# Swapping residues in a nanobody against MinC

The target was the probable septum site-determining protein MinC from Tepidanaerobacter syntrophicus, possibly just one domain of it.

Target sequence: MKNDPVVIKGTKEGISIILDDSLEFDDLQKALYEKLKNSRNFFSGGNVRIQAKNRNLSNEEYEKLQKLFTDFGMNLQEASSPKTMIFPKPNKSRVLLLKKTIRSGQKIAYNGSVVILGDANPGSEIIAAGDILVMGTLRGMAHAGADGDSSAVVTAFRLKPTQLRIAGVIARPPEEREDGPLFPEIARLKNNVIVIEPL

Starting nanobody (VHH): QVQLVESGGGLVQAGGSLRLSCAASGFNVIFLVMHWYRQAPGKEREWVAAIILLNGSTHYADSVKGRFTISRDNAKNTVYLQMNSLKPEDTAVYYCNVLGLNPAARLEVYWGQGTQVTVSS

Modelled complex:
């Protein structure tokens, strides 16, 4: 039996669209398009929120969905945070200091800034409402400003992440940063694009 | 307000030694990492060394490893760069830099004004 790849639910806040995380994005986009096209209940002017279980959408994928919903007269609301994490209220005045390496499969979520005295290994996840500092090598996923703070930064002695996210902006992994200069770097938003610079 | 004051630069012959100091002062800022950078004329600023102030661990650029040693004096909020076996290519303005947490618990970078090091052959 095949599950419906796109589920549409009405909520008090508008329309919630639940996406199957097992399909490739192109197939998902086609299924979504067919669902919207075939609906007798047009959702013109409605606010739409995407809920994806463990799927992380790239900036390009998110923009494609935004355009799709706009073409149907809908307003796509930005997802507030990864599905596995919810911050009731951001508290940017607090810092979590961890004196350890964050290992594969471990997830750190904090309603403030996060400082790691150690490494963050591949497969780790660090999500912070504020800034992220890794005093070592960052090789996992890092999401600073997770509740929309576009001024948040991610910095590490060696910045080699699998994914960076600042507020609602997702950066593609650096294409070939192997064997580059081994010096501290900082990632921040400039003109709604994540830029990596020497610290 | 954070202030960084470098000192100890000067003229030295190749093979010689110098010790640079960076004195940091400020309140309501937690200093996390102290760095040394250098900039030769016409070149981009390059990272030299770092010390994590929380645990004293040190990191070095390959070009200075084995010759330079970064250390700290906990009581004086002062970081040192001991430079041995100096070469003419070490000639540069040396800057200290601090990564700290400001009163809003956000990361901020502070720079000193620099000190000149000249290595003659």
């Amino acid at each position: 039996m095949k599950n419906d790849p796109v589920v549409i639910k009405g909520t008090k806040e508008g329309i919630s669209i639940i996406l199957d995380d097992s399909l490739e994005f192109d197939d998902l986009q086609k299924a979504l398009y067919e669902k919207l096209k075939n609906s007798r209940n047009f959702f013109s002017g409605g606010n739409v929120r995407i809920q994806a279980k463990n799927r992380n959408l790239s900036n390009e994928e998110y923009e494609k969905l935004q355009k799709l919903f706009t073409d149907f007269g809908m307003n796509l609301q930005e997802a507030s945070s990864p599905k596995t994490m919810i911050f009731p209220k951001p508290n940017k005045s607090r810092v979590l200091l961890l004196k350890k390496t964050i290992r594969s499969g471990q997830k750190i979520a904090y309603n403030g800034s996060v400082v790691i005295l150690g490494d963050a290994n591949p497969g780790s996840e660090i999500i912070a409402a504020g800034d992220i500092l890794v005093m070592g090598t960052l090789r996992g996923m890092a999401h600073a400003g997770a509740d929309g703070d576009s001024s948040a930064v991610v910095t590490a002695f060696r910045l080699k992440p699998t994914q960076l996210r600042i507020a609602g902006v997702i950066a593609r992994p650096p294409e070939e940063r192997e064997d580059g200069p081994l010096f501290p770097e900082i990632a921040r938003l400039k003109n709604n694009v994540i830029v990596i610079e020497p610290l | 307000q954070v202030q960084l004051v470098e000192s100890g630069g000067g003229l030295v012959q190749a093979g010689g030694s110098l010790r640079l100091s960076c004195a940091a002062s400020g309140f309501n800022v937690i200093f996390l990492v102290m760095h040394w950078y250098r900039q030769a004329p016409g070149k981009e600023r390059e990272w030299v060394a770092a010390i994590i102030l929380l645990n004293g661990s040190t990191h070095y650029a390959d070009s200075v490893k084995g010759r330079f040693t970064i250390s700290r004096d906990n009581a004086k909020n002062t970081v040192y760069l001991q430079m041995n076996s100096l070469k003419p290519e070490d000639t540069a303005v040396y800057y200290c830099n601090v990564l700290g947490l400001n009163p809003a618990a956000r990361l901020e970078v502070y720079w000193g004004q620099g000190t000149q090091v000249t290595v003659s052959s």

Numbering runs sequentially along each chain, with no antibody scheme. The site on MinC was largely hydrophobic: strand residues V95, L97, L117, L133 and M135, and loop residues F157, F183, P184 and L199. Beside them lay a polar patch of S113, D131 and D149.

All structures and effects on binding here are computed estimates, untested by experiment. Each round was built on, and compared with, the incumbent, the best design so far.

## Round 1: V33->L/N55->L

This pair was predicted to bind worse. In CDR1, V33 had rested on the target's M135 and F157, whereas L33 met P184. In CDR2, position 55 lost its hold on the target's L117.

The binder's I52 also left target L117 and F157, and its L54 left target L97. New contacts from binder H35, A50 and N97 to the target's L199 or F157 did not compensate, suggesting a shift to a poorer fit. The starting design remained the incumbent.

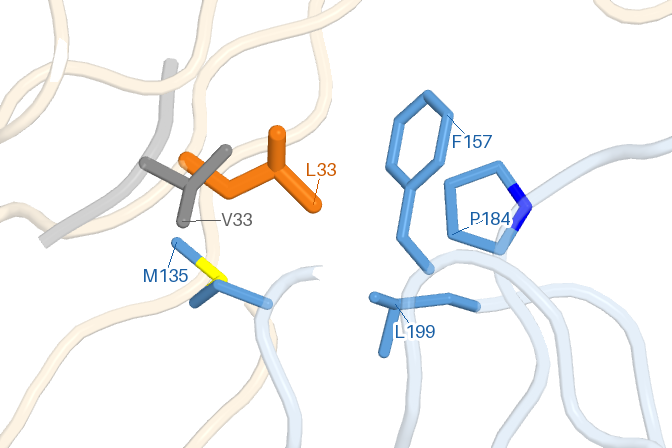
V33->L near target M135, F157, P184 and L199, with the old side chain gray, the new one orange and target residues blue. In every panel, a dashed line is a polar contact in that particular model; some don't hold up in repeat predictions, and the text doesn't count them.

## Round 2: I52->L/V109->H

The design ranked far worse and was dropped. I52 in CDR2 had bridged the target's L117, M135 and F157, while V109 in CDR3 lay against target L199. The variant could not be placed reliably, so its contacts are unknown. Leucine's different branching may fit poorly at 52, or histidine may be too polar beside a leucine.

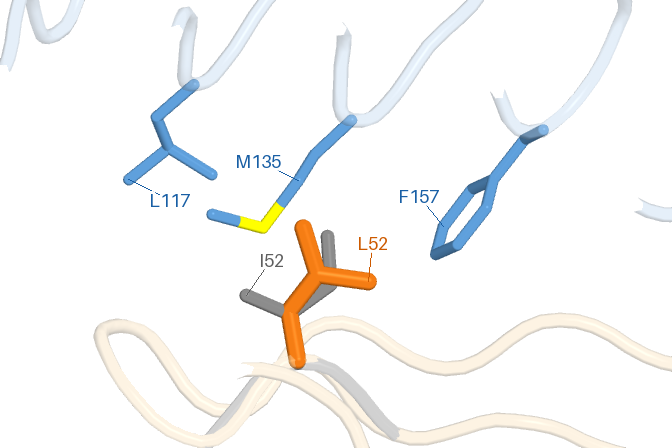
I52->L, overlaid on the incumbent's pose, with target L117, M135 and F157.

## Round 3: A50->S/N55->Y

The modelled interface deteriorated sharply, and neither swap was kept. In CDR2, A50 had only grazed the target's F157, and N55 had leaned on target L117. No dependable pose emerged. A hydroxyl beside a phenyl ring or a bulky tyrosine in the loop could each be costly.

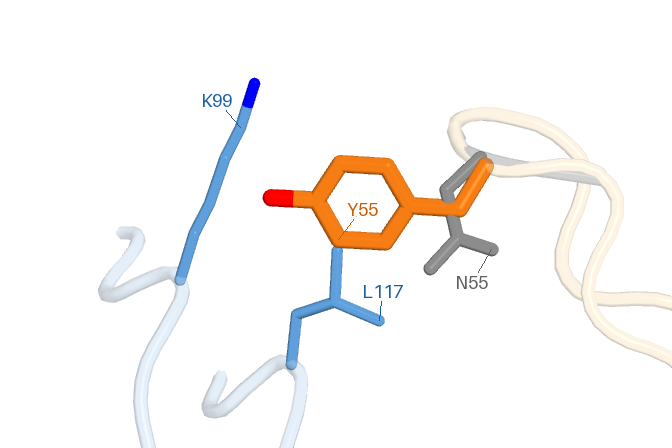
N55->Y, overlaid on the incumbent's pose, with target K99 and L117.

## Round 4: L32->I/L101->Y

By the model, this variant was much less likely to bind, so it was discarded. L32 in CDR1 had brushed the target's L133 and M135, and L101 in CDR3 had sat against target V95. Tyrosine may be too large for that spot, though with the pose uncertain, the CDR1 swap could also be responsible.

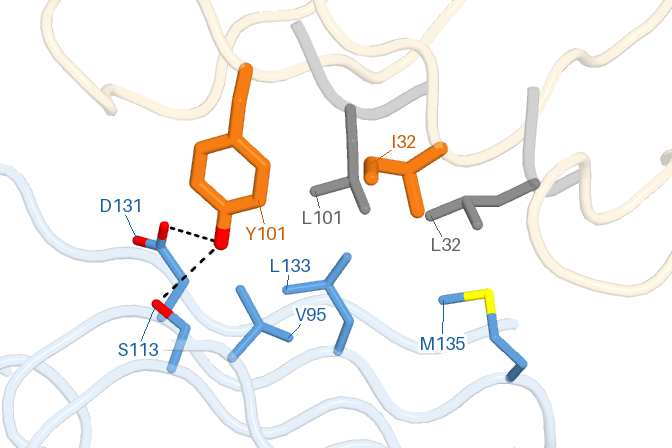
L101->Y and L32->I with target V95, S113, D131, L133 and M135.

## Round 5: L32->I/L54->A

Predicted binding was far worse, with no trustworthy pose, and the incumbent stood. L54 in CDR2 had covered the target's L97 and L117, which alanine is probably too short to do. However, L32->I, next to target L133 and M135, had now appeared in two poor variants and remained a suspect.

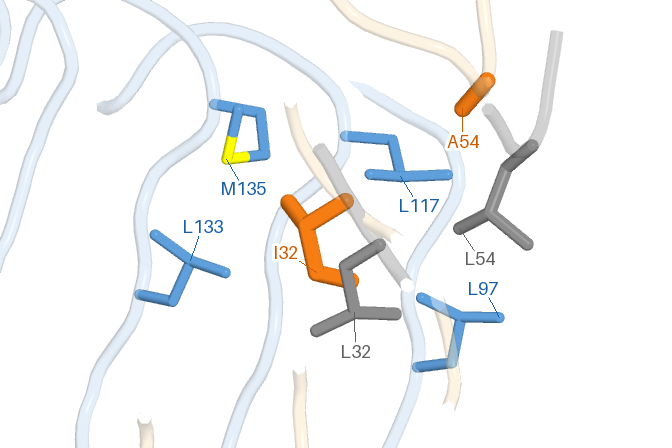
L54->A and L32->I with target L97, L117, L133 and M135.

## Round 6: N55->I/L101->W

This combination ranked far below the incumbent and was set aside. The original side chains had touched the target's L117 and V95, respectively, and the replacements gave no settled arrangement. As with tyrosine, a large ring at 101 may crowd the target's strands. Extra hydrophobicity at 55 again brought no evident benefit.

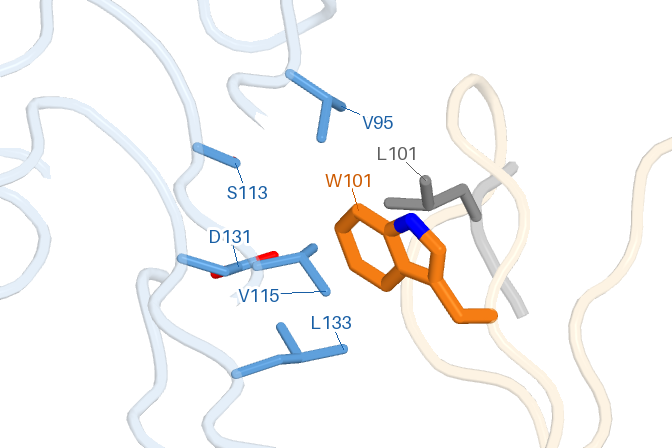
L101->W with target V95, S113, V115, D131 and L133.

## Round 7: L54->G/R106->Q

The variant was predicted to bind much worse and was rejected. Glycine removed the side chain that had met the target's L97 and L117. In CDR3, R106 had formed salt bridges with target D131 and D149, which neutral glutamine cannot make. Either loss might explain why no convincing pose was found.

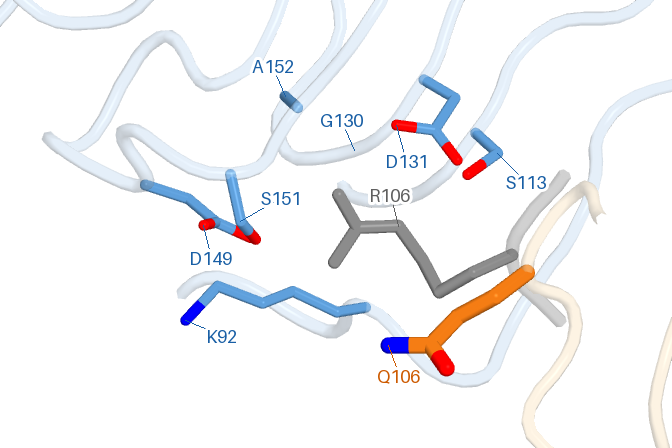
R106->Q, overlaid on the incumbent's pose, with target residues including D131, D149 and S151.

## Round 8: L99->D/L107->M

Here the modelled interface deteriorated severely, leaving the incumbent in place. Both CDR3 leucines had pressed against the target's L133, and L107 also met target D131, including through a backbone hydrogen bond. The new pose was unreliable. Burying aspartate against a leucine is usually expensive, making it the likelier cause, but methionine was not tested separately.

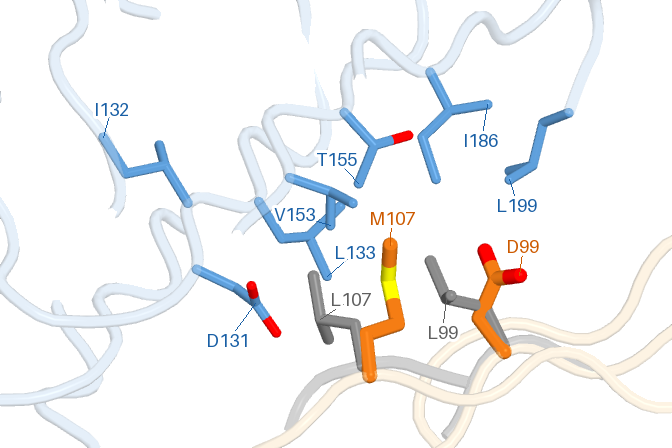
L107->M and L99->D, overlaid on the incumbent's pose, with target residues including D131, L133, V153 and L199.

## Round 9: L32->S/V33->M

These CDR1 swaps ranked worse and were not kept. S32 made no stable contact, where leucine had skimmed the target's L133 and M135. M33 retained target F157 but lost M135.

The binder's H35 and L99 picked up target L199, and its A50 picked up F157, without making up the difference. Both leucine and methionine at 33 had now lost M135, hinting that a compact, beta-branched side chain fits better.

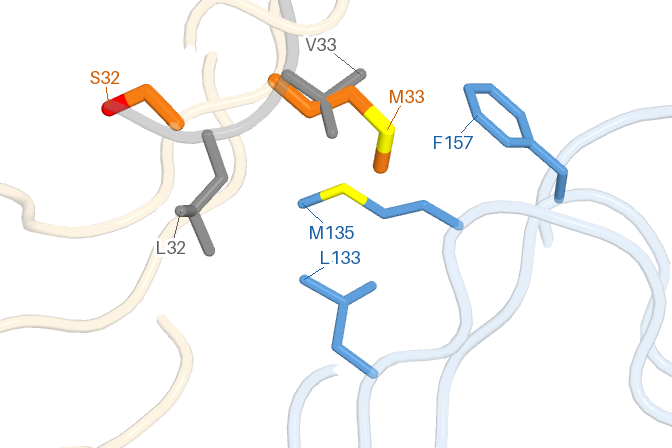
V33->M and L32->S with target L133, M135 and F157.

## Round 10: I52->Y/A105->T

Binding became far less likely, by the model, and the incumbent stayed. Tyrosine replaced the isoleucine nestled among the target's L117, M135 and F157. A105 in CDR3 had lain against target S93 and R94, with its backbone hydrogen-bonded to S113. Both swaps added bulk at close contacts, a plausible problem, though there was no reliable pose to confirm it.

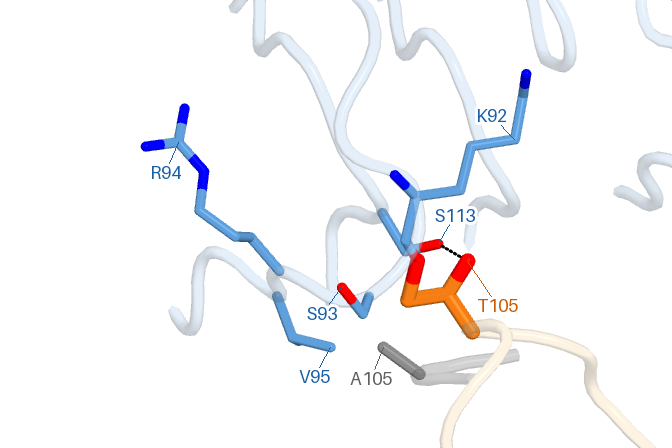
A105->T with target K92, S93, R94, V95 and S113.

## Round 11: N55->G/A104->V

The pair ranked much worse, lacked a credible pose and was discarded. Glycine removed the side chain that had touched the target's L117, while A104 in CDR3 had scarcely reached target K92 and S93. Every replacement of N55 had come in a poorer design, so asparagine may help shape CDR2, although each had a companion swap.

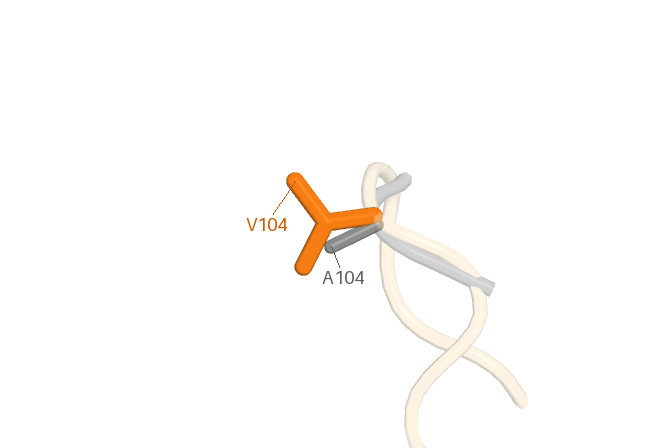
A104->V, with no target residue close enough to be drawn.

## Round 12: V33->I/E108->G

Predicted binding was about unchanged, so the incumbent was retained. I33 kept valine's contacts with the target's M135 and F157 and also reached L133. The binder's L32 settled onto target M135, and its A50 onto F157. Position 108 in CDR3 had no lasting target contact before or after. The added packing was either worth little or offset by the glycine.

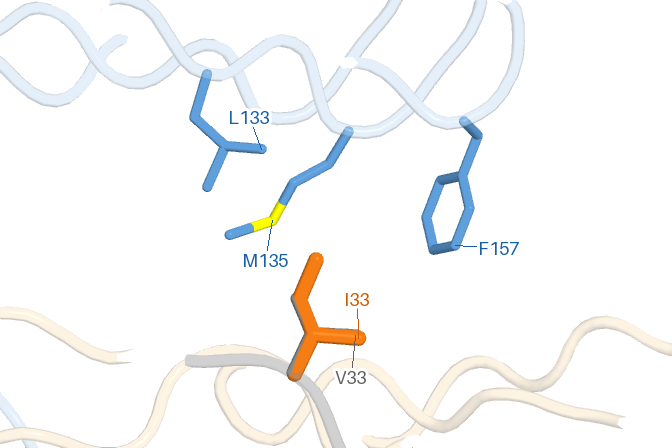
V33->I with target L133, M135 and F157, the old binder overlaid on the new pose.

## Round 13: N28->G/V33->I

This design was predicted to bind better and became the incumbent, carrying both swaps forward. I33 held the target's M135 and F157, while binder L32 again gained M135 and binder A50 gained F157. Isoleucine keeps valine's beta branch and adds a carbon, which plausibly fills this hydrophobic patch more snugly.

Position 28 in CDR1 had no stable target contact with either residue. Since V33->I had been neutral alongside E108->G, it cannot take sole credit, and the contacts do not explain the difference between the two rounds.

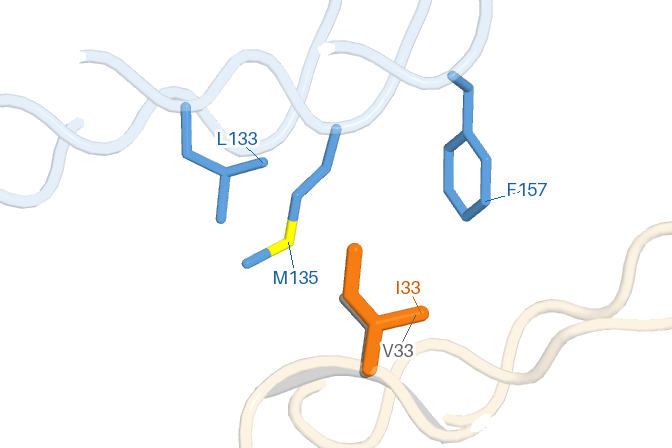
V33->I with target L133, M135 and F157.

## Round 14: I52->V/A105->L

Against the new incumbent, the modelled interface deteriorated greatly, and both swaps were dropped. Valine shortened the side chain spanning the target's L117, M135 and F157. Leucine enlarged the one beside target S93 and R94. The pose was uncertain, but the result fits a need for isoleucine's exact shape at 52, limited room at 105, or both.

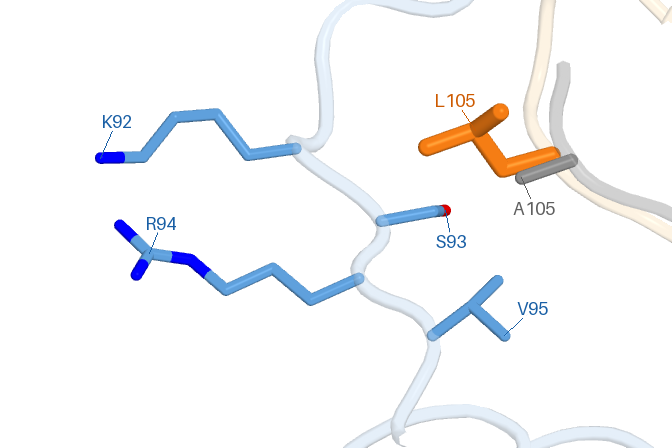
A105->L with target K92, S93, R94 and V95.

## Round 15: L54->I/R106->G

The variant ranked far worse and was not adopted. Isoleucine altered the shape that had fitted the target's L97 and L117, and glycine removed the charge paired with target D131 and D149. No dependable pose remained. As in round 7, positions 54 and 106 changed together, so the salt bridges are a likely but unproven explanation.

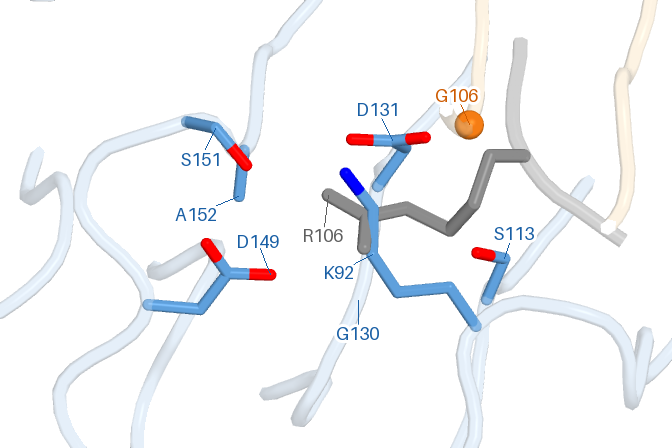
R106->G with target residues including D131, D149 and S151.

## Round 16: A104->R/A105->G

By the model, this CDR3 pair was more likely to bind, and it became the incumbent. R104 only grazed the target's R94, where alanine had grazed K92 and S93. G105 gave up alanine's packing on target S93 and R94 but preserved the backbone hydrogen bond to S113.

The contacts at these positions do not explain the gain. Glycine may let the loop settle more comfortably, consistent with the poor showing of threonine and leucine there, but its effect was not separated from arginine's.

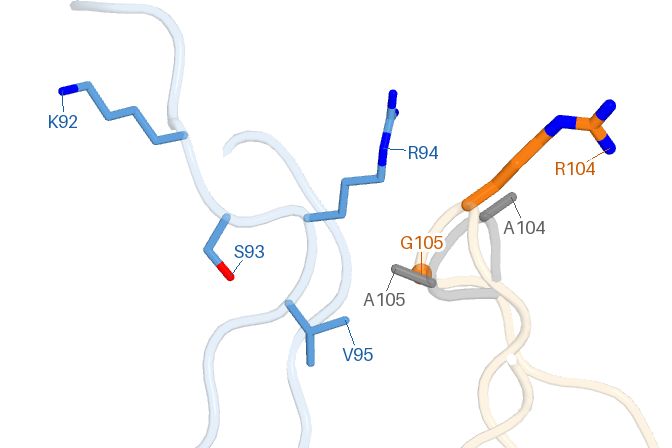
A105->G and A104->R with target K92, S93, R94 and V95.

## The best design and what MinC wants

The round 16 design was best overall. It carried N28->G/V33->I/A104->R/A105->G, ranked better than the start and had a confidently predicted interface.

Final sequence: QVQLVESGGGLVQAGGSLRLSCAASGFGVIFLIMHWYRQAPGKEREWVAAIILLNGSTHYADSVKGRFTISRDNAKNTVYLQMNSLKPEDTAVYYCNVLGLNPRGRLEVYWGQGTQVTVSS

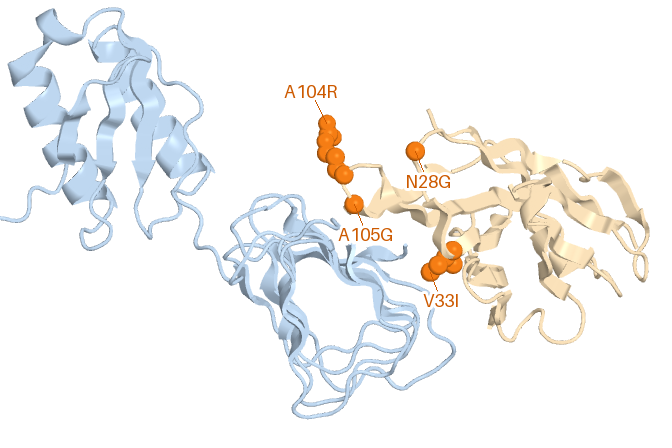
The whole final complex, with MinC pale blue, the nanobody pale orange and side chains that differ from the start as orange spheres.

The predictions favor closely fitted aliphatic side chains over the target's hydrophobic face. Binder I33 covered target L133, M135 and F157, supported by L32 and A50. Binder I52 and L54 together spanned target L97, L117, M135 and F157, with binder N55 on L117 and H59 on F157. In CDR3, L99 and L107 covered target L133, and L101 met V95.

At the polar patch, they favor arginine at binder position 106, which in the final model paired with target D131 and D149 and hydrogen-bonded to S151. The backbones of binder G105 and L107 bonded to target S113 and D131, respectively, and a small residue appears to suit 105. Binder H35, Y37 and W47, never varied, held the target's F183, P184 and L199 between them.

Because swaps always came in pairs, the cautions are inferences. The predictions argue against aromatics at binder positions 52 and 101, leucine or methionine at 33, charge at 99, extra bulk at 105, shortening 54, replacing N55 and neutralizing 106. Even exchanges among leucine, isoleucine and valine often came with large predicted losses, suggesting that shape matters here as much as hydrophobicity.